Interviewer: What surface does this minibinder cover?

Designer: A mostly helical face of a DUF2764 family protein from Spirochaetales, where an arginine-rich patch adjoins a stretch of aromatic and aliphatic side chains. All structures and outcomes here are computed predictions, and none is confirmed by experiment.

Interviewer: The target sequence is: MGTWYYLLSQLPSFSVTSERAPLPVTEKYFLELCSRFLDAKSMKILESVSLEPPRNGRKTGSAFLDAWYETERELRCALARIRALKLKKEFDMSDVSVPPDIAQIARTACGMDSPLAAEQYLNEVRINMIDRFAPLDAFSTDAVYAYALKLKLALRMRSFSEEAGSASYRTIYDKILGESI

The 73-residue starting binder, our first baseline, is: SSRSAYELFDFLDSDILLQLALHDIIEKIKRGEVDPENVAKRVVDILAEKKGFDNKEEMIEILTEYLKQFEGQ

Predicted structure:
């Protein structure tokens, strides 16, 4: 309870969307700092935090993470539906209900001029959903998980800017084209 | 088959470098410079190495049809 206040006061603010601004912390430093203050259960939850929702749909022990993951699953389902409808494939997932606002986000992304613009739009939506589900108690362990998600999104958004022309990108690009490395 | 489509796009959404590379290669598909089927095969091969799934042929079919929609744009 009180130890989260001290931890959160040590964490620097950062802009998630500013692709060129350096991040004030690494994931390694963040996890090390958290390990000094969180109990073992909360730390296990933190170590499992991911931008990919758990595939088995199991609850995480955090209502915040569960809500954010469910929204991400709904978004991925809505995107897949639009892509599959263009292929005129029959849907096994017809019984999955997607909220109208999530369905509209997916339609907007799929209607964009470029896949890069769509990716940028979707990642901004993901950031906004973290803020939408953010805990009212800014000193709960869920505030630490929200910080973790934002840090992961910031790294993802910066990785394209930093890795334009990178060896890793070029290796994958050449593999897809069938060119030897 | 719609379950395989969902899984394919879910895997792609989880791999930022693959997604970015495929994004750039779609521009080549639009210009007719590369064959969508060959691209789909290689993308699914990369995903299979990382994710370990067994419906590879079905995913190649789905991704090929998806990529073909960009031809001539």
């Amino acid at each position: 309870m009180g130890t989260w206040y001290y931890l959160l006061s040590q964490l620097p603010s950062f802009s998630v969307t500013s692709e060129r601004a350096p991040l004030p912390v690494t994931e390694k430093y963040f996890l090390e700092l958290c390990s000094r203050f969180l109990d073992a259960k909360s730390m296990k939850i933190l170590e499992s935090v991911s931008l990919e929702p758990p595939r088995n749909g199991r609850k995480t022990g955090s209502a915040f993470l569960d809500a954010w993951y469910e929204t991400e699953r709904e978004l991925r389902c809505a995107l897949a539906r639009i892509r599959a409808l263009k292929l005129k494939k029959e849907f096994d997932m017809s019984d999955v209900s997607v909220p109208p606002d999530i369905a509209q986000i997916a339609r907007t992304a799929c209607g964009m001029d470029s896949p890069l613009a769509a990716e940028q739009y979707l990642n901004e939506v993901r950031i906004n959903m973290i803020d939408r589900f953010a805990p009212l108690d800014a000193f709960s362990t869920d505030a630490v998980y929200a910080y973790a998600l934002k840090l992961k999104l910031a790294l993802r958004m910066r990785s394209f800017s930093e890795e334009a022309g990178s060896a890793s990108y070029r290796t994958i690009y050449d593999k897809i084209l069938g060119e030897s490395i | 088959s719609s379950r395989s489509a969902y899984e394919l796009f879910d895997f792609l959404d989880s791999d930022i470098l693959l997604q970015l590379a495929l994004h750039d290669i779609i521009e080549k598909i639009k210009r007719g410079e590369v064959d969508p089927e060959n691209v789909a095969k290689r993308v699914v091969d990369i995903l299979a190495e990382k994710k370990g799934f067994d419906n590879k042929e079905e995913m190649i079919e789905i991704l090929t049809e998806y990529l073909k929609q960009f031809e001539g744009q």

What does R42→Y + E65→L do in the binder?

Designer: It is predicted to impair binding. In helix 3, R42 hydrogen-bonds to the backbone of target I176 and L177; tyrosine keeps the packing but loses those bonds. In helix 4, leucine gives up E65's salt bridge to target K89. Either loss could matter.

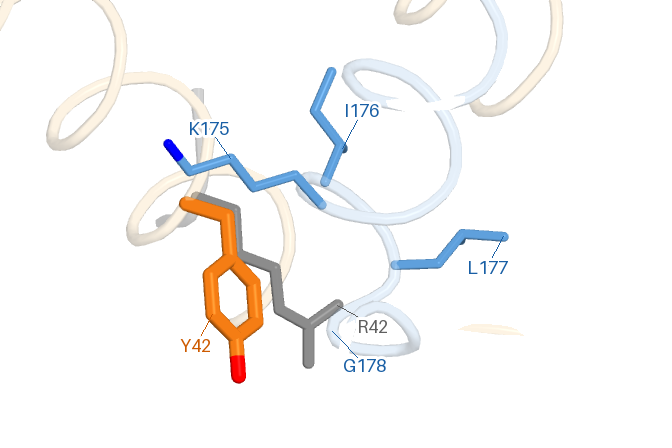
R42→Y beside target K175, I176, L177 and G178, with the old side chain gray, the new one orange and target residues blue. Only one of the repeated predictions is pictured each time, with dashes for its possible hydrogen bonds; the text goes by what most predictions agree on, which may be fewer bonds.

Interviewer: And Y6→F + A21→W?

Designer: Predicted binding falls sharply. Y6 in helix 1 rests on target C77 and A80, and A21 in helix 2 on target Y169 and Y173. The edited binder cannot be placed reliably, so there are no new contacts to explain the result.

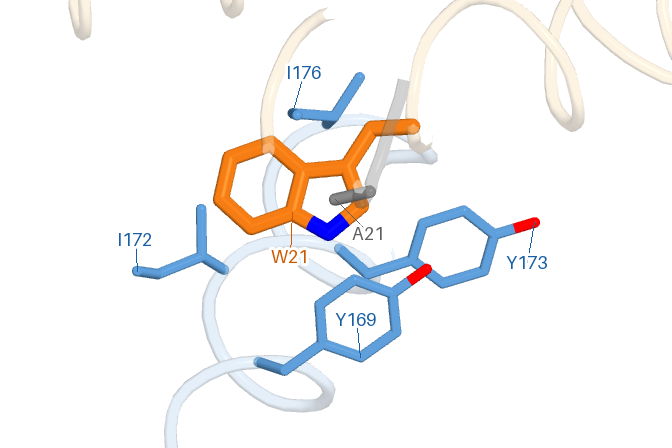
A21→W with target Y169, I172, Y173 and I176.

Interviewer: What about Q19→S + E65→P?

Designer: Expected binding is about the same, and the baseline stays. Position 19 in helix 2 only grazes the target before and after. Proline trades the salt bridge with target K89 for contact with L87, suggesting that the bridge is dispensable.

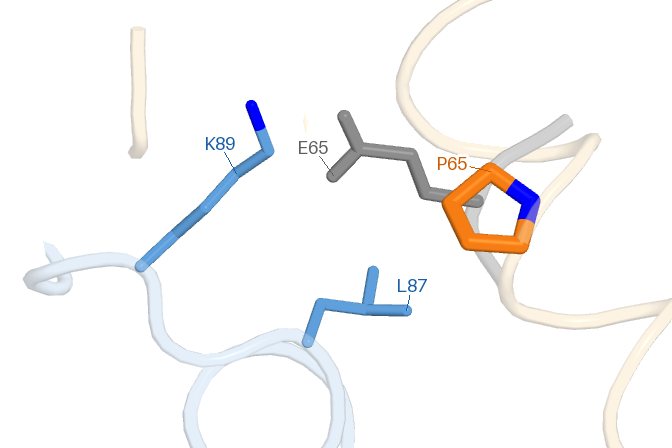
E65→P near target L87 and K89.

Interviewer: How does H23→W + Q69→S fare?

Designer: It is predicted to improve binding greatly, and both edits enter the baseline. In helix 2, H23 lies against only target P115, whereas tryptophan spreads across P115, L116, E119 and F160. Position 69 in helix 4 just brushes target K86 either way. The broader ring is the likelier cause, though neither edit is tested alone.

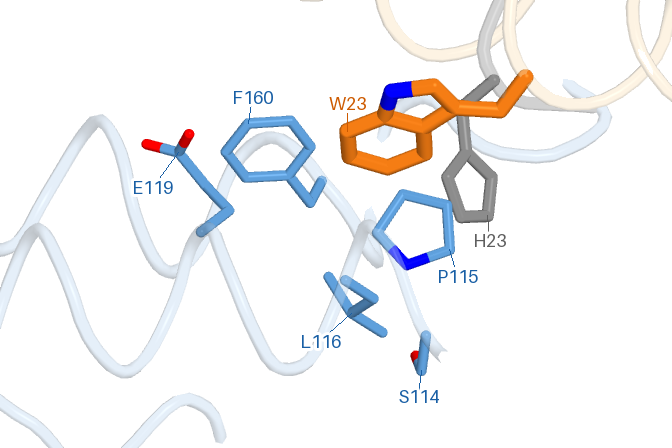
H23→W among target S114, P115, L116, E119 and F160.

Interviewer: What follows from L17→E + W23→M?

Designer: A large loss in modelled binding. L17 in helix 2 nestles among target E163, S168, Y169 and I172. Glutamate gains a hydrogen bond to S168 but brings its negative charge close to E163. Methionine reaches the same residues as tryptophan, without the flat ring. Charge repulsion is plausible, but both edits may contribute.

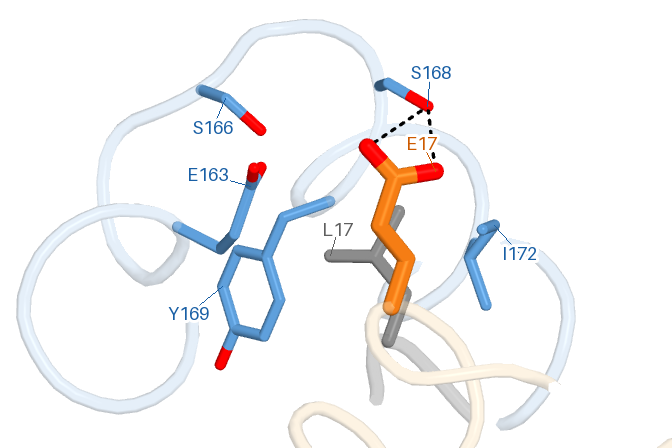
L17→E with target E163, S168, Y169 and I172.

Interviewer: And D10→L + Y66→L?

Designer: This design is predicted to impair binding severely. D10 in helix 1 forms salt bridges with target R55 and R76; leucine still contacts R76 but cannot pair with either charge. In helix 4, position 66 exchanges target R83 for L87. Binder I16 and Q19 also lose contacts, so the cause cannot be narrowed to one edit.

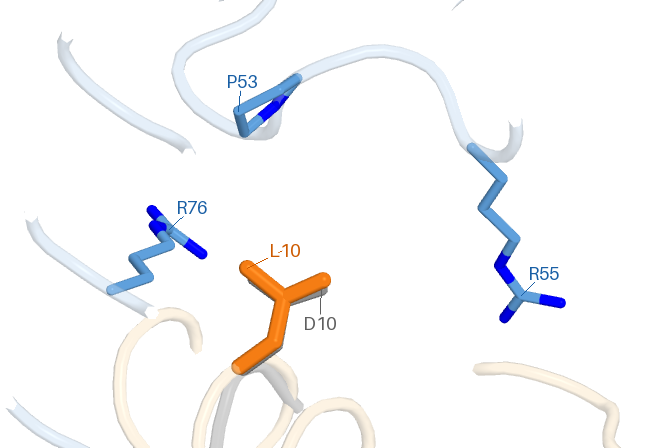
D10→L near target P53, R55 and R76.

Interviewer: What does D24→K do?

Designer: It weakens predicted binding drastically. D24 in helix 2 hydrogen-bonds to target Y169 and leans on Y173. Lysine keeps only the latter contact, and binder Q19 and L20 lose some packing. A short carboxylate probably suits this spot because it can accept a hydrogen bond from the tyrosine hydroxyl, which a charged lysine cannot.

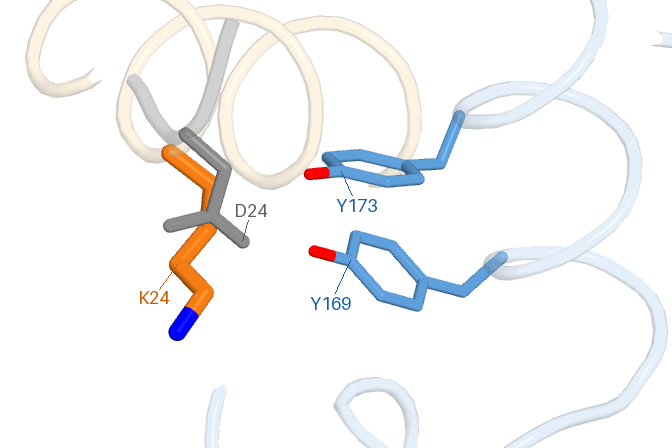
D24→K beside target Y169 and Y173.

Interviewer: How about A5→V + L17→G?

Designer: The pair is predicted to impair binding. Valine in helix 1 gains packing against target A80 and F91, while glycine all but abandons leucine's site around target Y169 and I172. Glycine also tends to destabilize helices, so its costs may outweigh whatever valine adds.

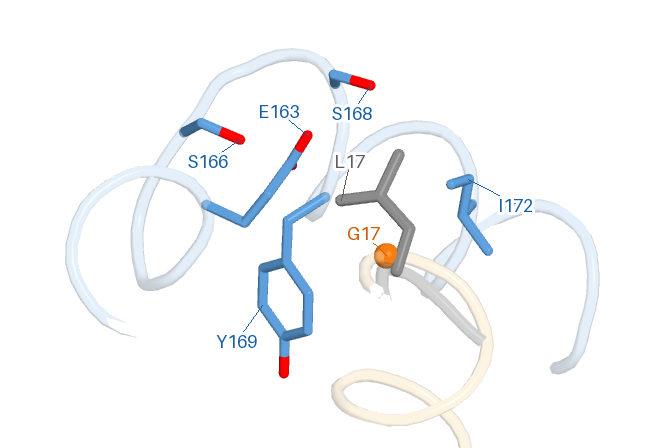
L17→G with target E163, S168, Y169 and I172.

Interviewer: And Q19→H?

Designer: Computed binding drops steeply. In this baseline, Q19 hydrogen-bonds to target R156 and sits against F160. Histidine does neither, and binder I16, L20 and W23 each lose packing too. Since serine was tolerated in the starting background, a poorly fitting ring seems a better explanation than the missing bond alone.

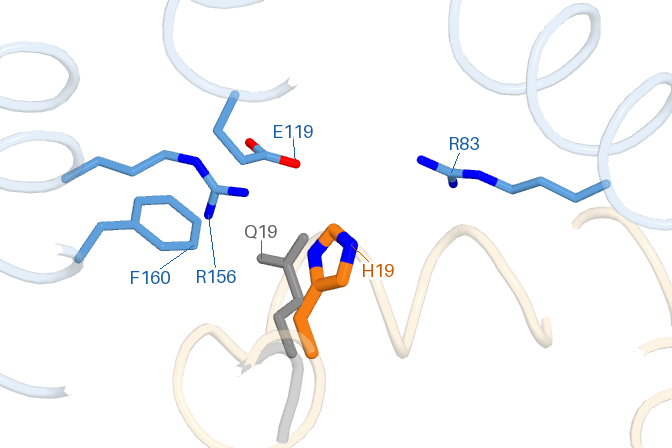
Q19→H among target R83, E119, R156 and F160.

Interviewer: What happens with Q19→F + R42→E?

Designer: Binding is expected to be much weaker. Phenylalanine meets target P115 and F160 but loses the bond to R156, while binder W23 loses contact with target L116 and F160, as though the rings compete for space. Glutamate lacks R42's hydrogen bonds to the target backbone and retains only I176. Either edit could be responsible.

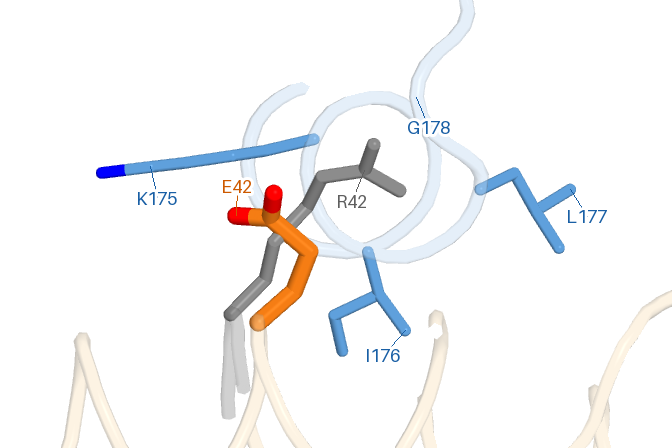
R42→E beside target K175, I176, L177 and G178.

Interviewer: What about D10→Y?

Designer: It is predicted to improve binding and joins the baseline. The salt bridges to target R55 and R76 disappear, but tyrosine lies against the target loop at E52, P53 and R55 and hydrogen-bonds to the backbone of P53. A ring with a polar tip apparently serves this loop better than a negative charge does.

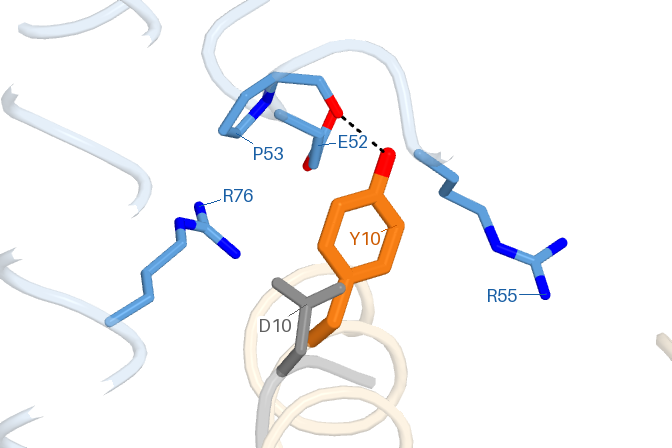
D10→Y with target E52, P53, R55 and R76.

Interviewer: And Y10→D + S14→Q?

Designer: Modelled binding declines. Aspartate regains the salt bridge to target R76 but surrenders tyrosine's loop contacts. Glutamine, also in helix 1, touches target E52 as serine does, and neighboring binder D13 switches salt-bridge partners. Undoing the tyrosine may account for the decline, leaving glutamine's own effect unclear.

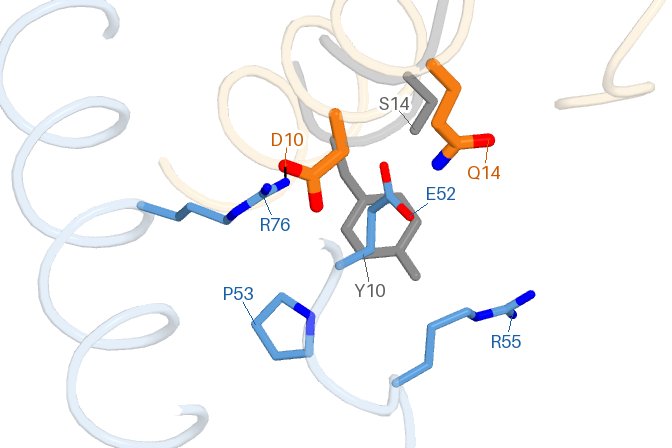
Y10→D + S14→Q near target E52, P53, R55 and R76.

Interviewer: What does Y6→F do by itself?

Designer: It is predicted to impair binding heavily. Y6 here contacts target R73, R76 and C77, whereas phenylalanine settles on C77 and A80, and binder Q19 loses its bond to target R156. Only a hydroxyl is removed, so that group may hold the ring near the arginines, although no specific hydrogen bond is evident. The earlier loss with Y6→F + A21→W therefore cannot be pinned on tryptophan.

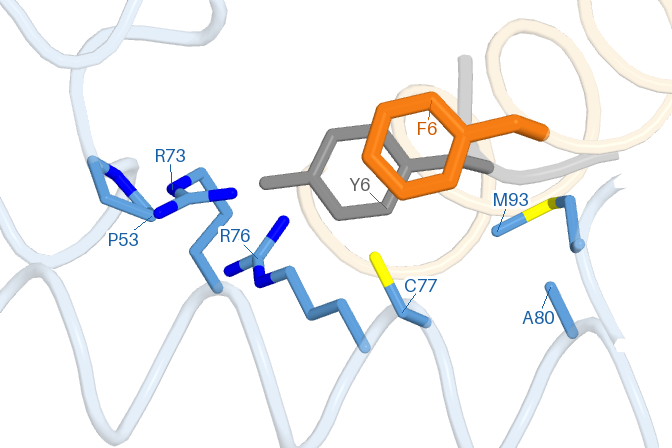
Y6→F among target R73, R76, C77 and A80.

Interviewer: How does Q19→N fare?

Designer: Predicted binding is essentially unchanged, so the baseline keeps glutamine. The shorter amide loses the bond to target R156 and scarcely reaches F160, while binder V34 gains contact with target L177. This supports the idea that avoiding a ring here matters more than keeping that bond.

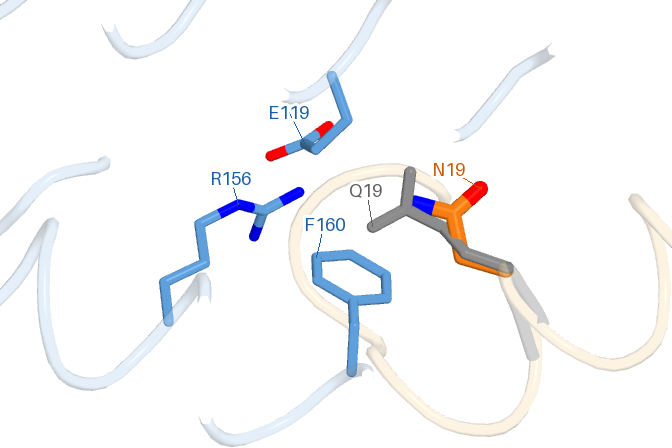
Q19→N near target E119, R156 and F160.

Interviewer: And L18→E + L20→G?

Designer: Together they are predicted to impair binding greatly. In helix 2, L18 rests on target I176, and L20 on target F160, E163 and Y169. Glutamate instead hydrogen-bonds to target S168 and meets Y169 and I172, while glycine makes little contact. The binder shifts, and its Y10 loses the bond to target P53. The leucines probably help seat the helix, though their roles cannot be separated.

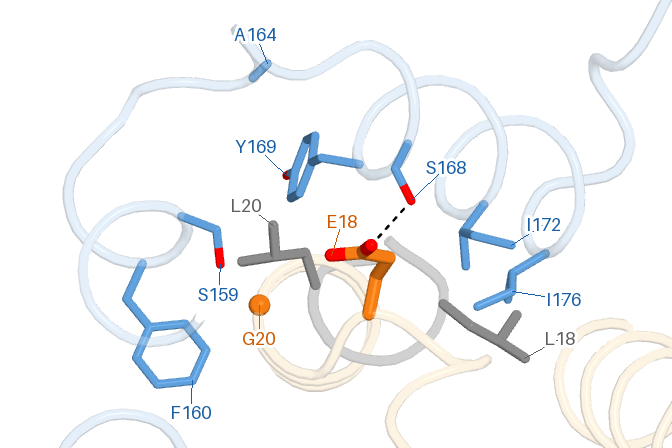
L18→E + L20→G with target F160, S168, Y169, I172 and I176.

Interviewer: Which design is best overall?

Designer: The one carrying H23→W + Q69→S + D10→Y. Its interface is modelled with confidence, and its predicted binding is far better than the starting binder's.

Its sequence is: SSRSAYELFYFLDSDILLQLALWDIIEKIKRGEVDPENVAKRVVDILAEKKGFDNKEEMIEILTEYLKSFEGQ

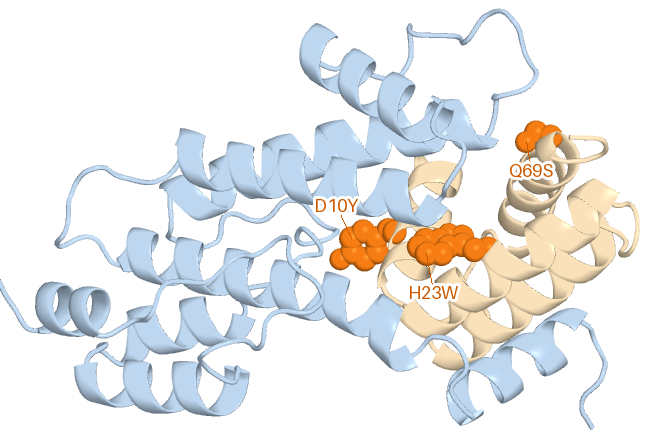
The whole final complex, with the target pale blue, the binder pale orange and the side chains from D10→Y, H23→W and Q69→S as orange spheres.

Interviewer: So what does this target want from a binder?

Designer: On binder helix 1, the predictions favor tyrosine at position 6, beside target R73 and R76, and at position 10, against the loop around target P53. On helix 2, they favor aspartate at 24 to accept a hydrogen bond from target Y169. Single edits support all three choices.

Paired edits point, less directly, to tryptophan at 23 across target P115, L116 and F160, to leucines at 17, 18 and 20 along the hydrophobic stretch, and to arginine at 42 to bond with the backbone of target I176 and L177. Binder position 65 appears more forgiving, as does 19 when it holds a polar side chain without a ring.

The predictions disfavor removing the hydroxyl at 6, placing a ring at 19 or putting lysine at 24. More tentatively, they argue against replacing those helix 2 leucines with glutamate or glycine.